Side-chain swaps in a minibinder against a septum formation initiator family protein

The target is a septum formation initiator family protein.

Target sequence: MTETPQPSADVPTPADLETLSRQLGRPVRDVVAIPARCVCGNPLVAATAPRLASGTPFPTTFYLTHPVITSAVSRLEAAGLMAEMNDRLAADPELAGAYRRAHEAYLAAREEIGRRAGTGPVPEIDGVSAGGMPTRVKCLHVLVGQSLALGHGVNPLGDEAIAGISAWWTPEACYCDGAWDTEGEAPDRDLSRHGPQGLPAMTGRPAPLRRTDSAEGTAEGTAGSSAEREDAAGEDRA

Starting binder: MLSERTRELIRKALKEDLDEIRRRVRSRRGGITEEDERKLDEIAEKVQAEIERLVVADDLGKIFIRVFVHGLVDRFDAELK

Predicted complex (target, then binder):
């Protein structure tokens, strides 16, 4: 038995599911695990069953849910990082090889999440990972979700993106305060109009930032409103 | 990916200009204005360009510098509100 960054050890509690719903602005479903957490314990990534309860195949296994991270990653996309990454993938065989291995690791992790969920085979997405892997970068949020869920060294481009958002978020500190609504009624509505392709919901406001020069979490309260929806969780168009 | 040295240079380059904005906003009672927002944008662009030259940034480095500088200015802006 090899040691890996496994999501199987992190079963969501009812409180986790409420927090995820607030982070995303919608009721969550089909969450199997929370493979990455803030130092304060709040979710950063949700692992979703590869077939939803609706029967829909769902290739985006690792959903990035933390609004501070999703907003910061969107700024990297707006700055042109994905185009630069795609140029490097085309020009650098070593990076291309590492990225293909990230794709293979993603598929293996989905298999394990599906086993835990009891989903059975999902042939519609067999061999199809997410985020444009293994040859393109189509969604940085997916790559960051994988890096946070499976650990540093698995997806070199997800790792690069995480390093690039340090003005807003670092793994050693808590940035949850004010990031999503913790006091209003938790979402319980069906948001089917947003589905797996909830890209229109990505137009929300960036989450407020806290002091960057300290980098330590000052947990003075629970986080604020859900900033982005499926796009924030790195949803892919499988 | 930015080194710790480059991040420190950016913080230092921003400090005096941001401190001046803070003093101006606080002396006026009325909060941040549209003119202050324009000045914050100008500060971010100035520091971004200065750091890109100082560290001889390649295309990837310019992306990370831009994002980090604007991120710090955005945090400062949010704190003034």
């Amino acid at each position: 038995m090899t040691e890996t960054p496994q999501p199987s050890a992190d079963v969501p509690t009812p409180a986790d599911l409420e927090t995820l719903s607030r982070q995303l602005g919608r009721p969550v479903r089909d969450v199997v695990a929370i493979p990455a957490r803030c130092v304060c314990g709040n979710p950063l990534v949700a692992a979703t069953a590869p077939r939803l309860a609706s029967g829909t195949p769902f290739p985006t296994t690792f959903y990035l849910t933390h609004p501070v991270i999703t907003s910061a990653v969107s700024r990297l996309e707006a700055a042109g990082l994905m185009a630069e990454m795609n140029d490097r993938l085309a020009a650098d065989p070593e990076l291309a090889g590492a990225y293909r291995r990230a794709h293979e690791a993603y598929l293996a992790a989905r298999e394990e999440i599906g086993r835990r969920a009891g989903t059975g085979p999902v042939p519609e997405i067999d061999g199809v990972s997410a985020g444009g892997m293994p040859t393109r970068v189509k969604c940085l949020h997916v790559l960051v979700g994988q890096s946070l869920a499976l650990g540093h060294g698995v997806n070199p481009l997800g790792d690069e993106a995480i390093a690039g958002i340090s003005a807003w978020w670092t793994p050693e500190a808590c940035y949850c305060d004010g990031a999503w609504d913790t006091e209003g009624e938790a979402p319980d509505r069906d948001l089917s109009r947003h589905g797996p392709q909830g890209l229109p919901a990505m137009t929300g406001r960036p989450a407020p930032l806290r002091r960057t020069d300290s980098a330590e979490g000052t947990a003075e309260g629970t986080a604020g409103s859900s900033a982005e929806r499926e796009d924030a969780a790195g949803e892919d168009r499988a | 990916m930015l080194s710790e040295r480059t991040r420190e240079l950016i913080r230092k380059a921003l400090k005096e200009d941001l401190d001046e904005i803070r003093r101006r906003v606080r002396s006026r009672r009325g909060g941040i204005t549209e003119e202050d927002e324009r000045k914050l944008d100008e500060i971010a662009e100035k520091v971004q360009a200065e750091i890109e030259r100082l560290v001889v940034a390649d295309d990837l480095g310019k992306i990370f510098i831009r994002v980090f500088v604007h991120g710090l200015v955005d945090r400062f802006d949010a704190e003034l509100k």

All structures and outcomes here are computed, so statements about binding reflect the quality of a predicted interface and have not been tested by experiment.

The first candidate makes the swap R75Y in helix 3 of the binder, and predicted affinity falls. The arginine hydrogen-bonds to the backbone of target A167 and rests against target L209, whereas the tyrosine variant cannot be placed reliably. A rigid ring may be unable to reach the backbone as the flexible arginine does. The starting design remains the current lead.

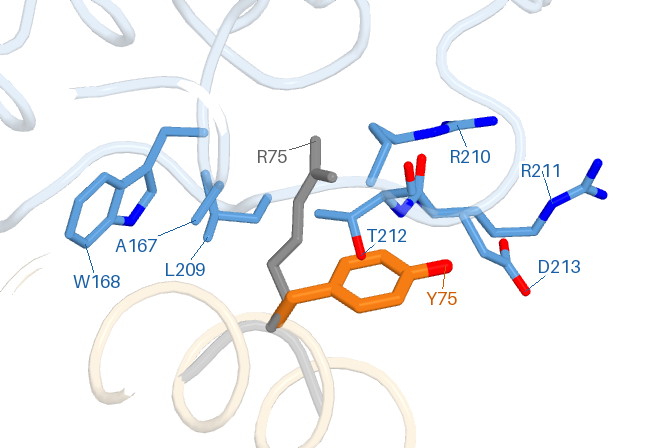
R75Y is overlaid on the earlier pose, with the old side chain in gray, the new one in orange and target residues, including A167, W168 and L209, in blue. Here and below, any dashes link polar atoms that lie close in one sampled model; the text counts only contacts that most of the models share.

With R7K, in helix 1, predicted affinity rises. The arginine only grazes target S166, while the lysine forms a hydrogen bond with it. Both are positively charged, so the gain probably comes from geometry, with lysine's compact amine fitting more easily beside the serine. This candidate becomes the current lead.

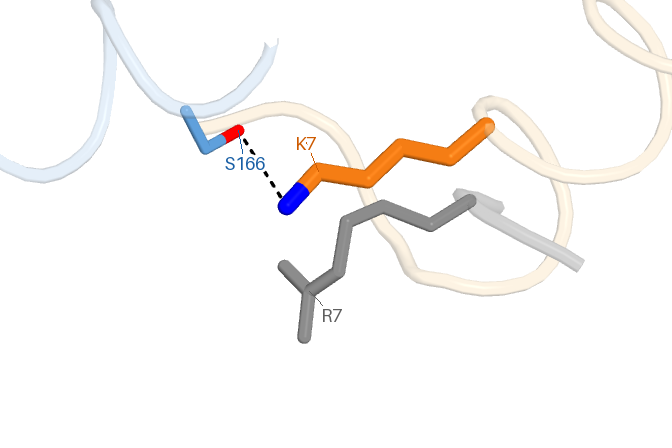
R7K is shown beside target S166.

R66D+F68I, both in helix 3, has a strongly negative predicted effect. In the current lead, binder R66 brushes target A79 and binder F68 lies against target A167; after the swaps, no dependable binding arrangement emerges. Reversing a charge or replacing a flat ring with a branched side chain could each be responsible, and neither swap is kept.

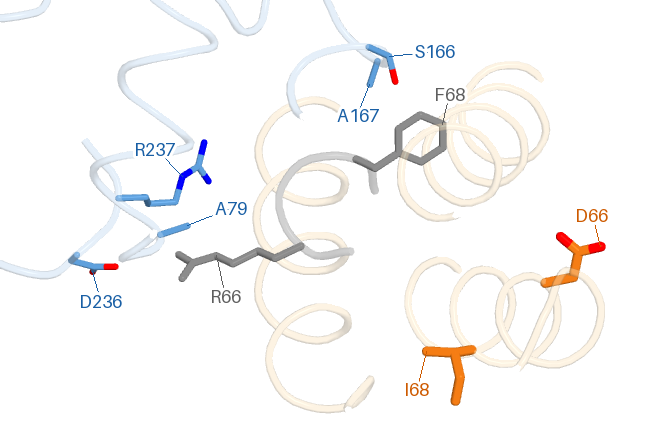
R66D+F68I is overlaid on the earlier pose near target A79, S166 and A167.

Next comes R66M+D74M, for which predicted affinity is much lower. Besides altering the light contact with target A79, this candidate removes the acid that forms a salt bridge with target R75, and its placement is uncertain. Losing that charge pair is a plausible cause, though the two swaps cannot be separated here. The current lead stands.

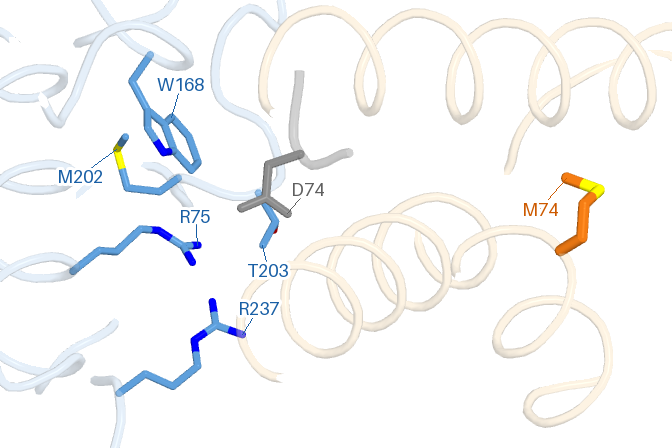
D74M is overlaid on the earlier pose near target R75, W168 and T203.

D59E+R66M leaves predicted affinity about the same. The binder shifts, and its M66 settles against target A79 and L209. Earlier in helix 3, D59 had skimmed target E84, while E59 finds no lasting partner. The swaps may each matter little, or they may offset one another. Neither is carried forward.

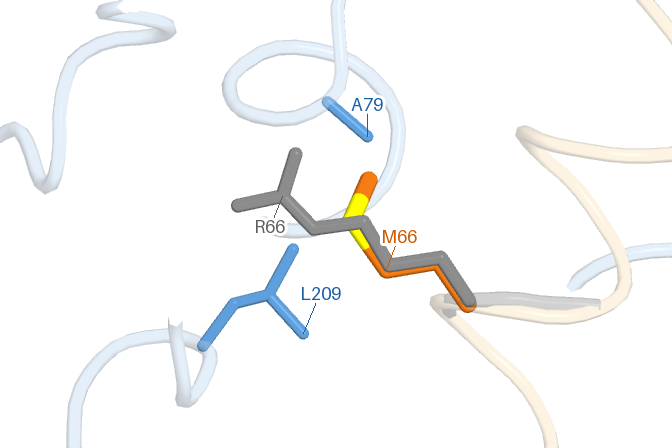
R66M is shown with target A79 and L209, with the old binder superimposed on the new pose.

Predicted affinity falls sharply with I63T. This helix 3 isoleucine nestles against target A79 and L81, and the threonine variant has no convincing fit. Threonine is also branched, but it is smaller and carries a hydroxyl, so it probably covers this nonpolar patch poorly. The binder keeps I63.

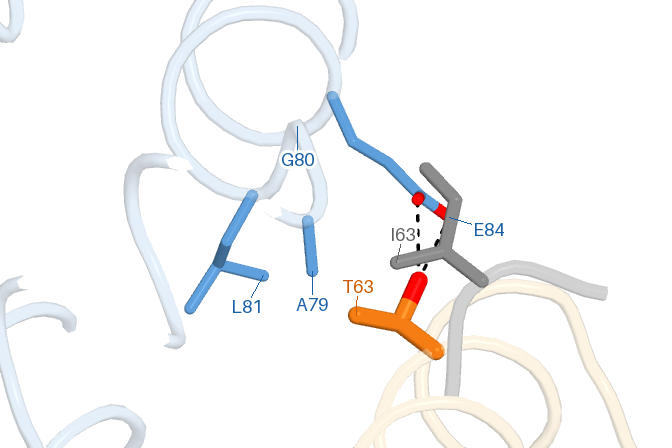
I63T is shown with target A79, G80, L81 and E84.

For D59K, predicted affinity is much higher. Where the aspartate made only glancing contact with target E84, the lysine lies along that residue and forms a salt bridge with target D87, and the binder shifts. Charge complementarity is the likely explanation: this part of the target is acidic, which would also explain why glutamate found no partner here. The current lead now carries R7K+D59K.

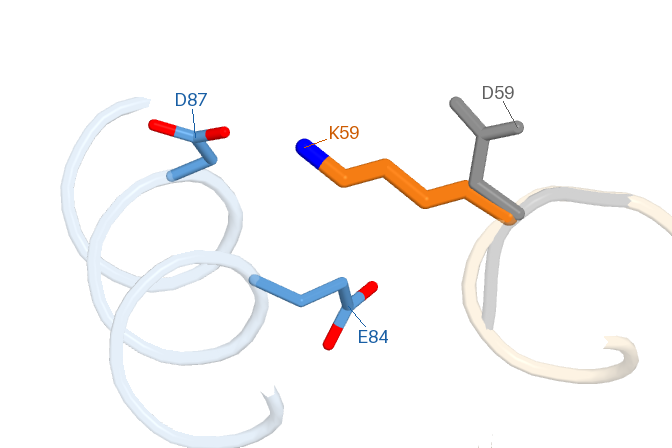
D59K is shown with target E84 and D87, with the old binder superimposed on the new pose.

The next candidate carries I63R, and the predicted effect is strongly negative. In the current lead, I63 sits against target L81 and E84; with arginine, the complex cannot be modelled with confidence. Although a target acid is nearby, this result and I63T together suggest that the position needs nonpolar contact with the leucine. The swap is dropped.

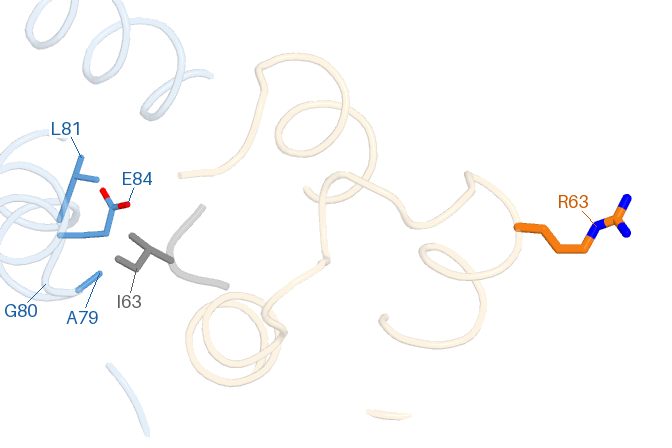
I63R is overlaid on the earlier pose near target A79, L81 and E84.

With V73D, in helix 3, predicted affinity falls steeply. The valine leans on target R210, and the aspartate variant has no reliable placement. An acid might seem a natural partner for arginine, but it gives up nonpolar surface, is costly to remove from water and is poorly suited to a helix. Any of these could contribute, and V73 stays.

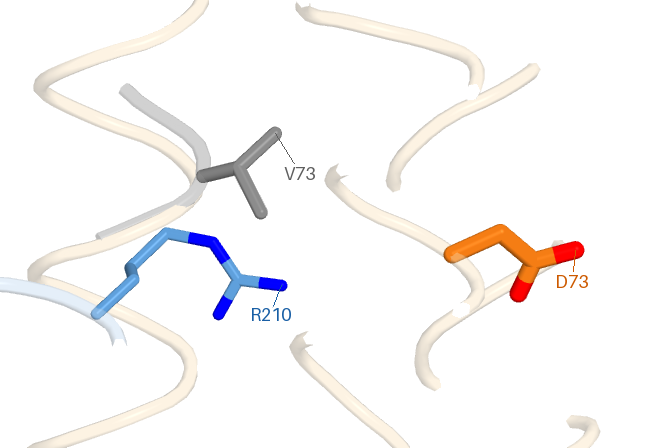
V73D is overlaid on the earlier pose beside target R210.

V67I, in the middle of helix 3, gives lower predicted affinity. Valine fits against target L76 and W168. Isoleucine keeps those neighbors and also reaches target R75 and A79, but the binder moves and its I63 loses contact with target E84. The site seems already well filled by valine, so that extra bulk disturbs the fit elsewhere. The current lead is unchanged.

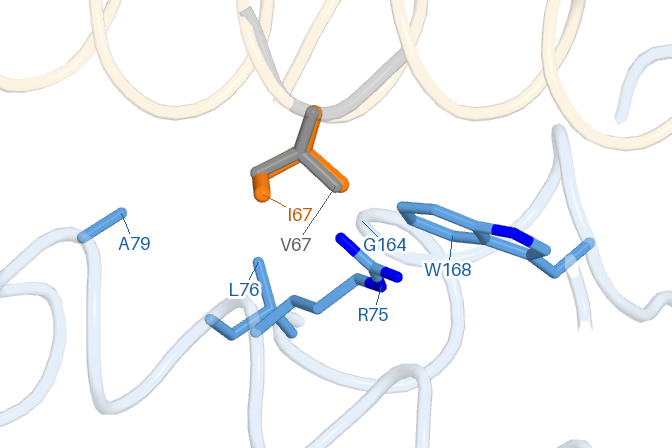
V67I is shown with target R75, L76, A79 and W168, with the old binder superimposed on the new pose.

Predicted affinity is far lower for F68S+G71F. Binder F68 covers target A167, and binder G71 lies just within reach of target A167 and W168; the variant yields no trustworthy pose. Serine may leave a gap, while a ring in place of glycine may crowd the target. The result cannot be assigned to either swap, and both are set aside.

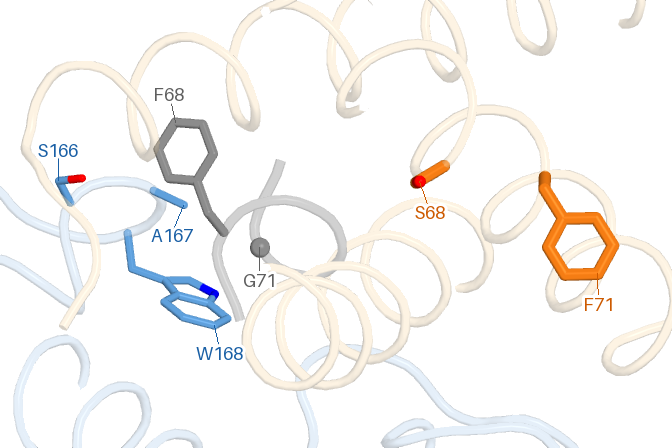
F68S+G71F is overlaid on the earlier pose near target S166, A167 and W168.

D41Q+D74E, in helices 2 and 3, has a positive predicted effect. In the current lead, both aspartates form salt bridges with target R210, and D74 also touches target L209. After the swaps the binder shifts: Q41 has no persistent contact, E74 pairs with target R75, and binder A78 comes to rest on target T203. The longer acid may reach target R75 more comfortably, or removing the charge at 41 may free the binder to move. Neither swap is tested alone, and both join the current lead.

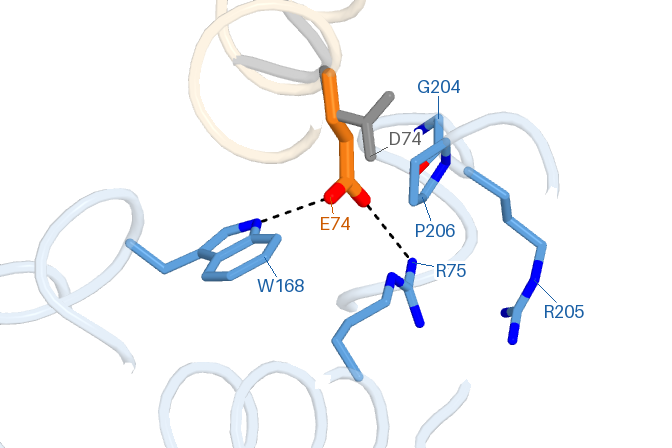
D74E is shown near target R75 and W168, with the old binder superimposed on the new pose.

When R66M is made alone, predicted affinity falls a long way. The arginine has only a faint contact with target A79, and the methionine holds no stable contact, so the local change does not explain the outcome. The whole binder moves, however. It gains backbone hydrogen bonds linking its K59 to target R88 and its K62 to target E84, and its I63 meets target A79. It loses the K7 hydrogen bond to target S166, along with the packing of M1 against target A163 and K59 against target E84. Since R66M was tolerated alongside D59E in an earlier design, its cost appears to depend on the surrounding sequence and pose. R66 is retained.

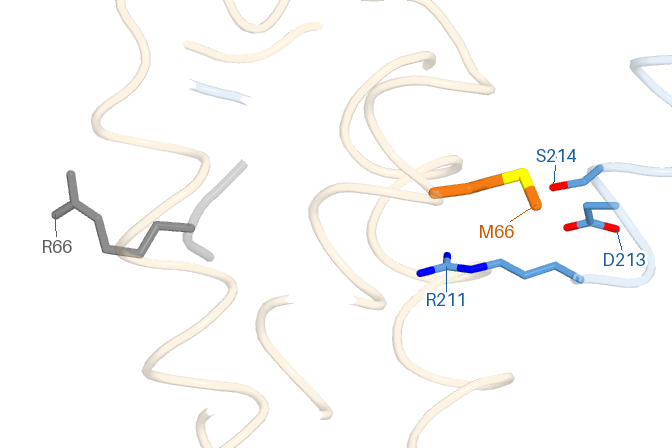
R66M is shown with target R211, D213 and S214, with the old binder superimposed on the new pose.

The predicted effect of F68H is strongly negative. Phenylalanine lies across target S166 and A167, while the histidine variant finds no well-defined position. Histidine keeps a ring but is smaller and more polar, which suggests that a broad nonpolar face matters here. That reading also fits the paired candidates containing F68I and F68S. The binder keeps F68.

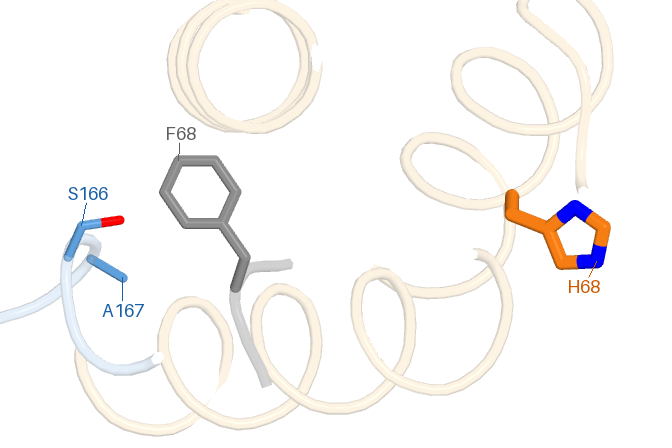
F68H is overlaid on the earlier pose beside target S166 and A167.

With R66M+E74I, predicted affinity is much lower. The swaps remove the arginine next to target A79 and the acid paired with target R75, and the modelled complex becomes unreliable. Isoleucine cannot form the salt bridge, but R66M alone is already costly in this design, so the share due to E74I is unknown. Neither is kept.

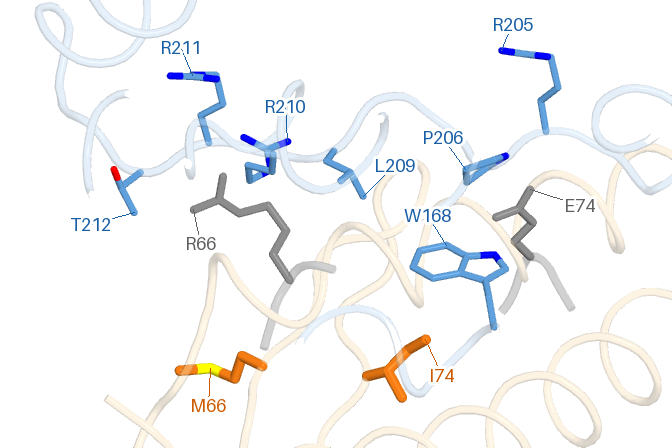
R66M+E74I is overlaid on the earlier pose near target W168, R205, L209 and R210.

The best design in the series carries R7K+D41Q+D59K+D74E. Its predicted affinity is much higher than that of the starting design, and its interface is modelled with confidence.

Final binder: MLSERTKELIRKALKEDLDEIRRRVRSRRGGITEEDERKLQEIAEKVQAEIERLVVADKLGKIFIRVFVHGLVERFDAELK

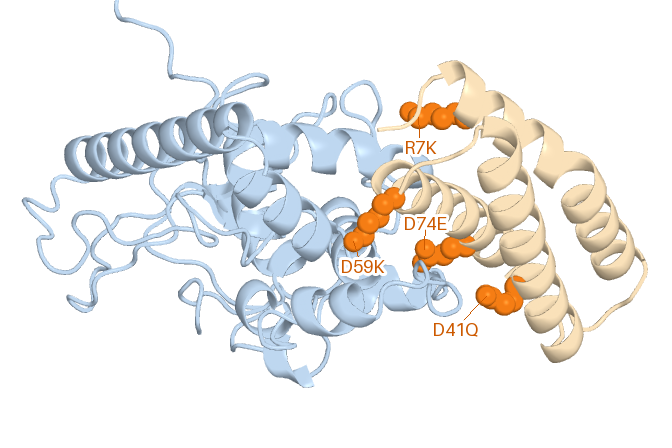
The final complex is shown with the target in pale blue, the binder in pale orange and the side chains that differ from the start as orange spheres.

Against this target, the predictions favor a binder that presents a nonpolar stripe along helix 3. Binder I63 meets target L81 and E84, a compact V67 fits against target L76 and W168, and the ring of F68 covers target S166 and A167. Binder F64 lies among target L76, L81, E160 and G164, with M1, L60, L72 and A78 adding further packing, although none of these positions is varied.

Around that stripe, the predictions favor matched polar partners: lysine at binder position 59 for target E84 and D87, lysine at 7 for target S166, and arginine at 75 for the backbone of target A167. Glutamate at 74, facing target R75, is favored in combination with glutamine at 41. The changes they weigh against are polar or charged residues at 63, extra bulk at 67, a smaller or more polar side chain at 68, aspartate at 73 and tyrosine at 75. Arginine is also the safer choice at 66, where a side chain with little direct contact can still influence how the whole binder is predicted to sit.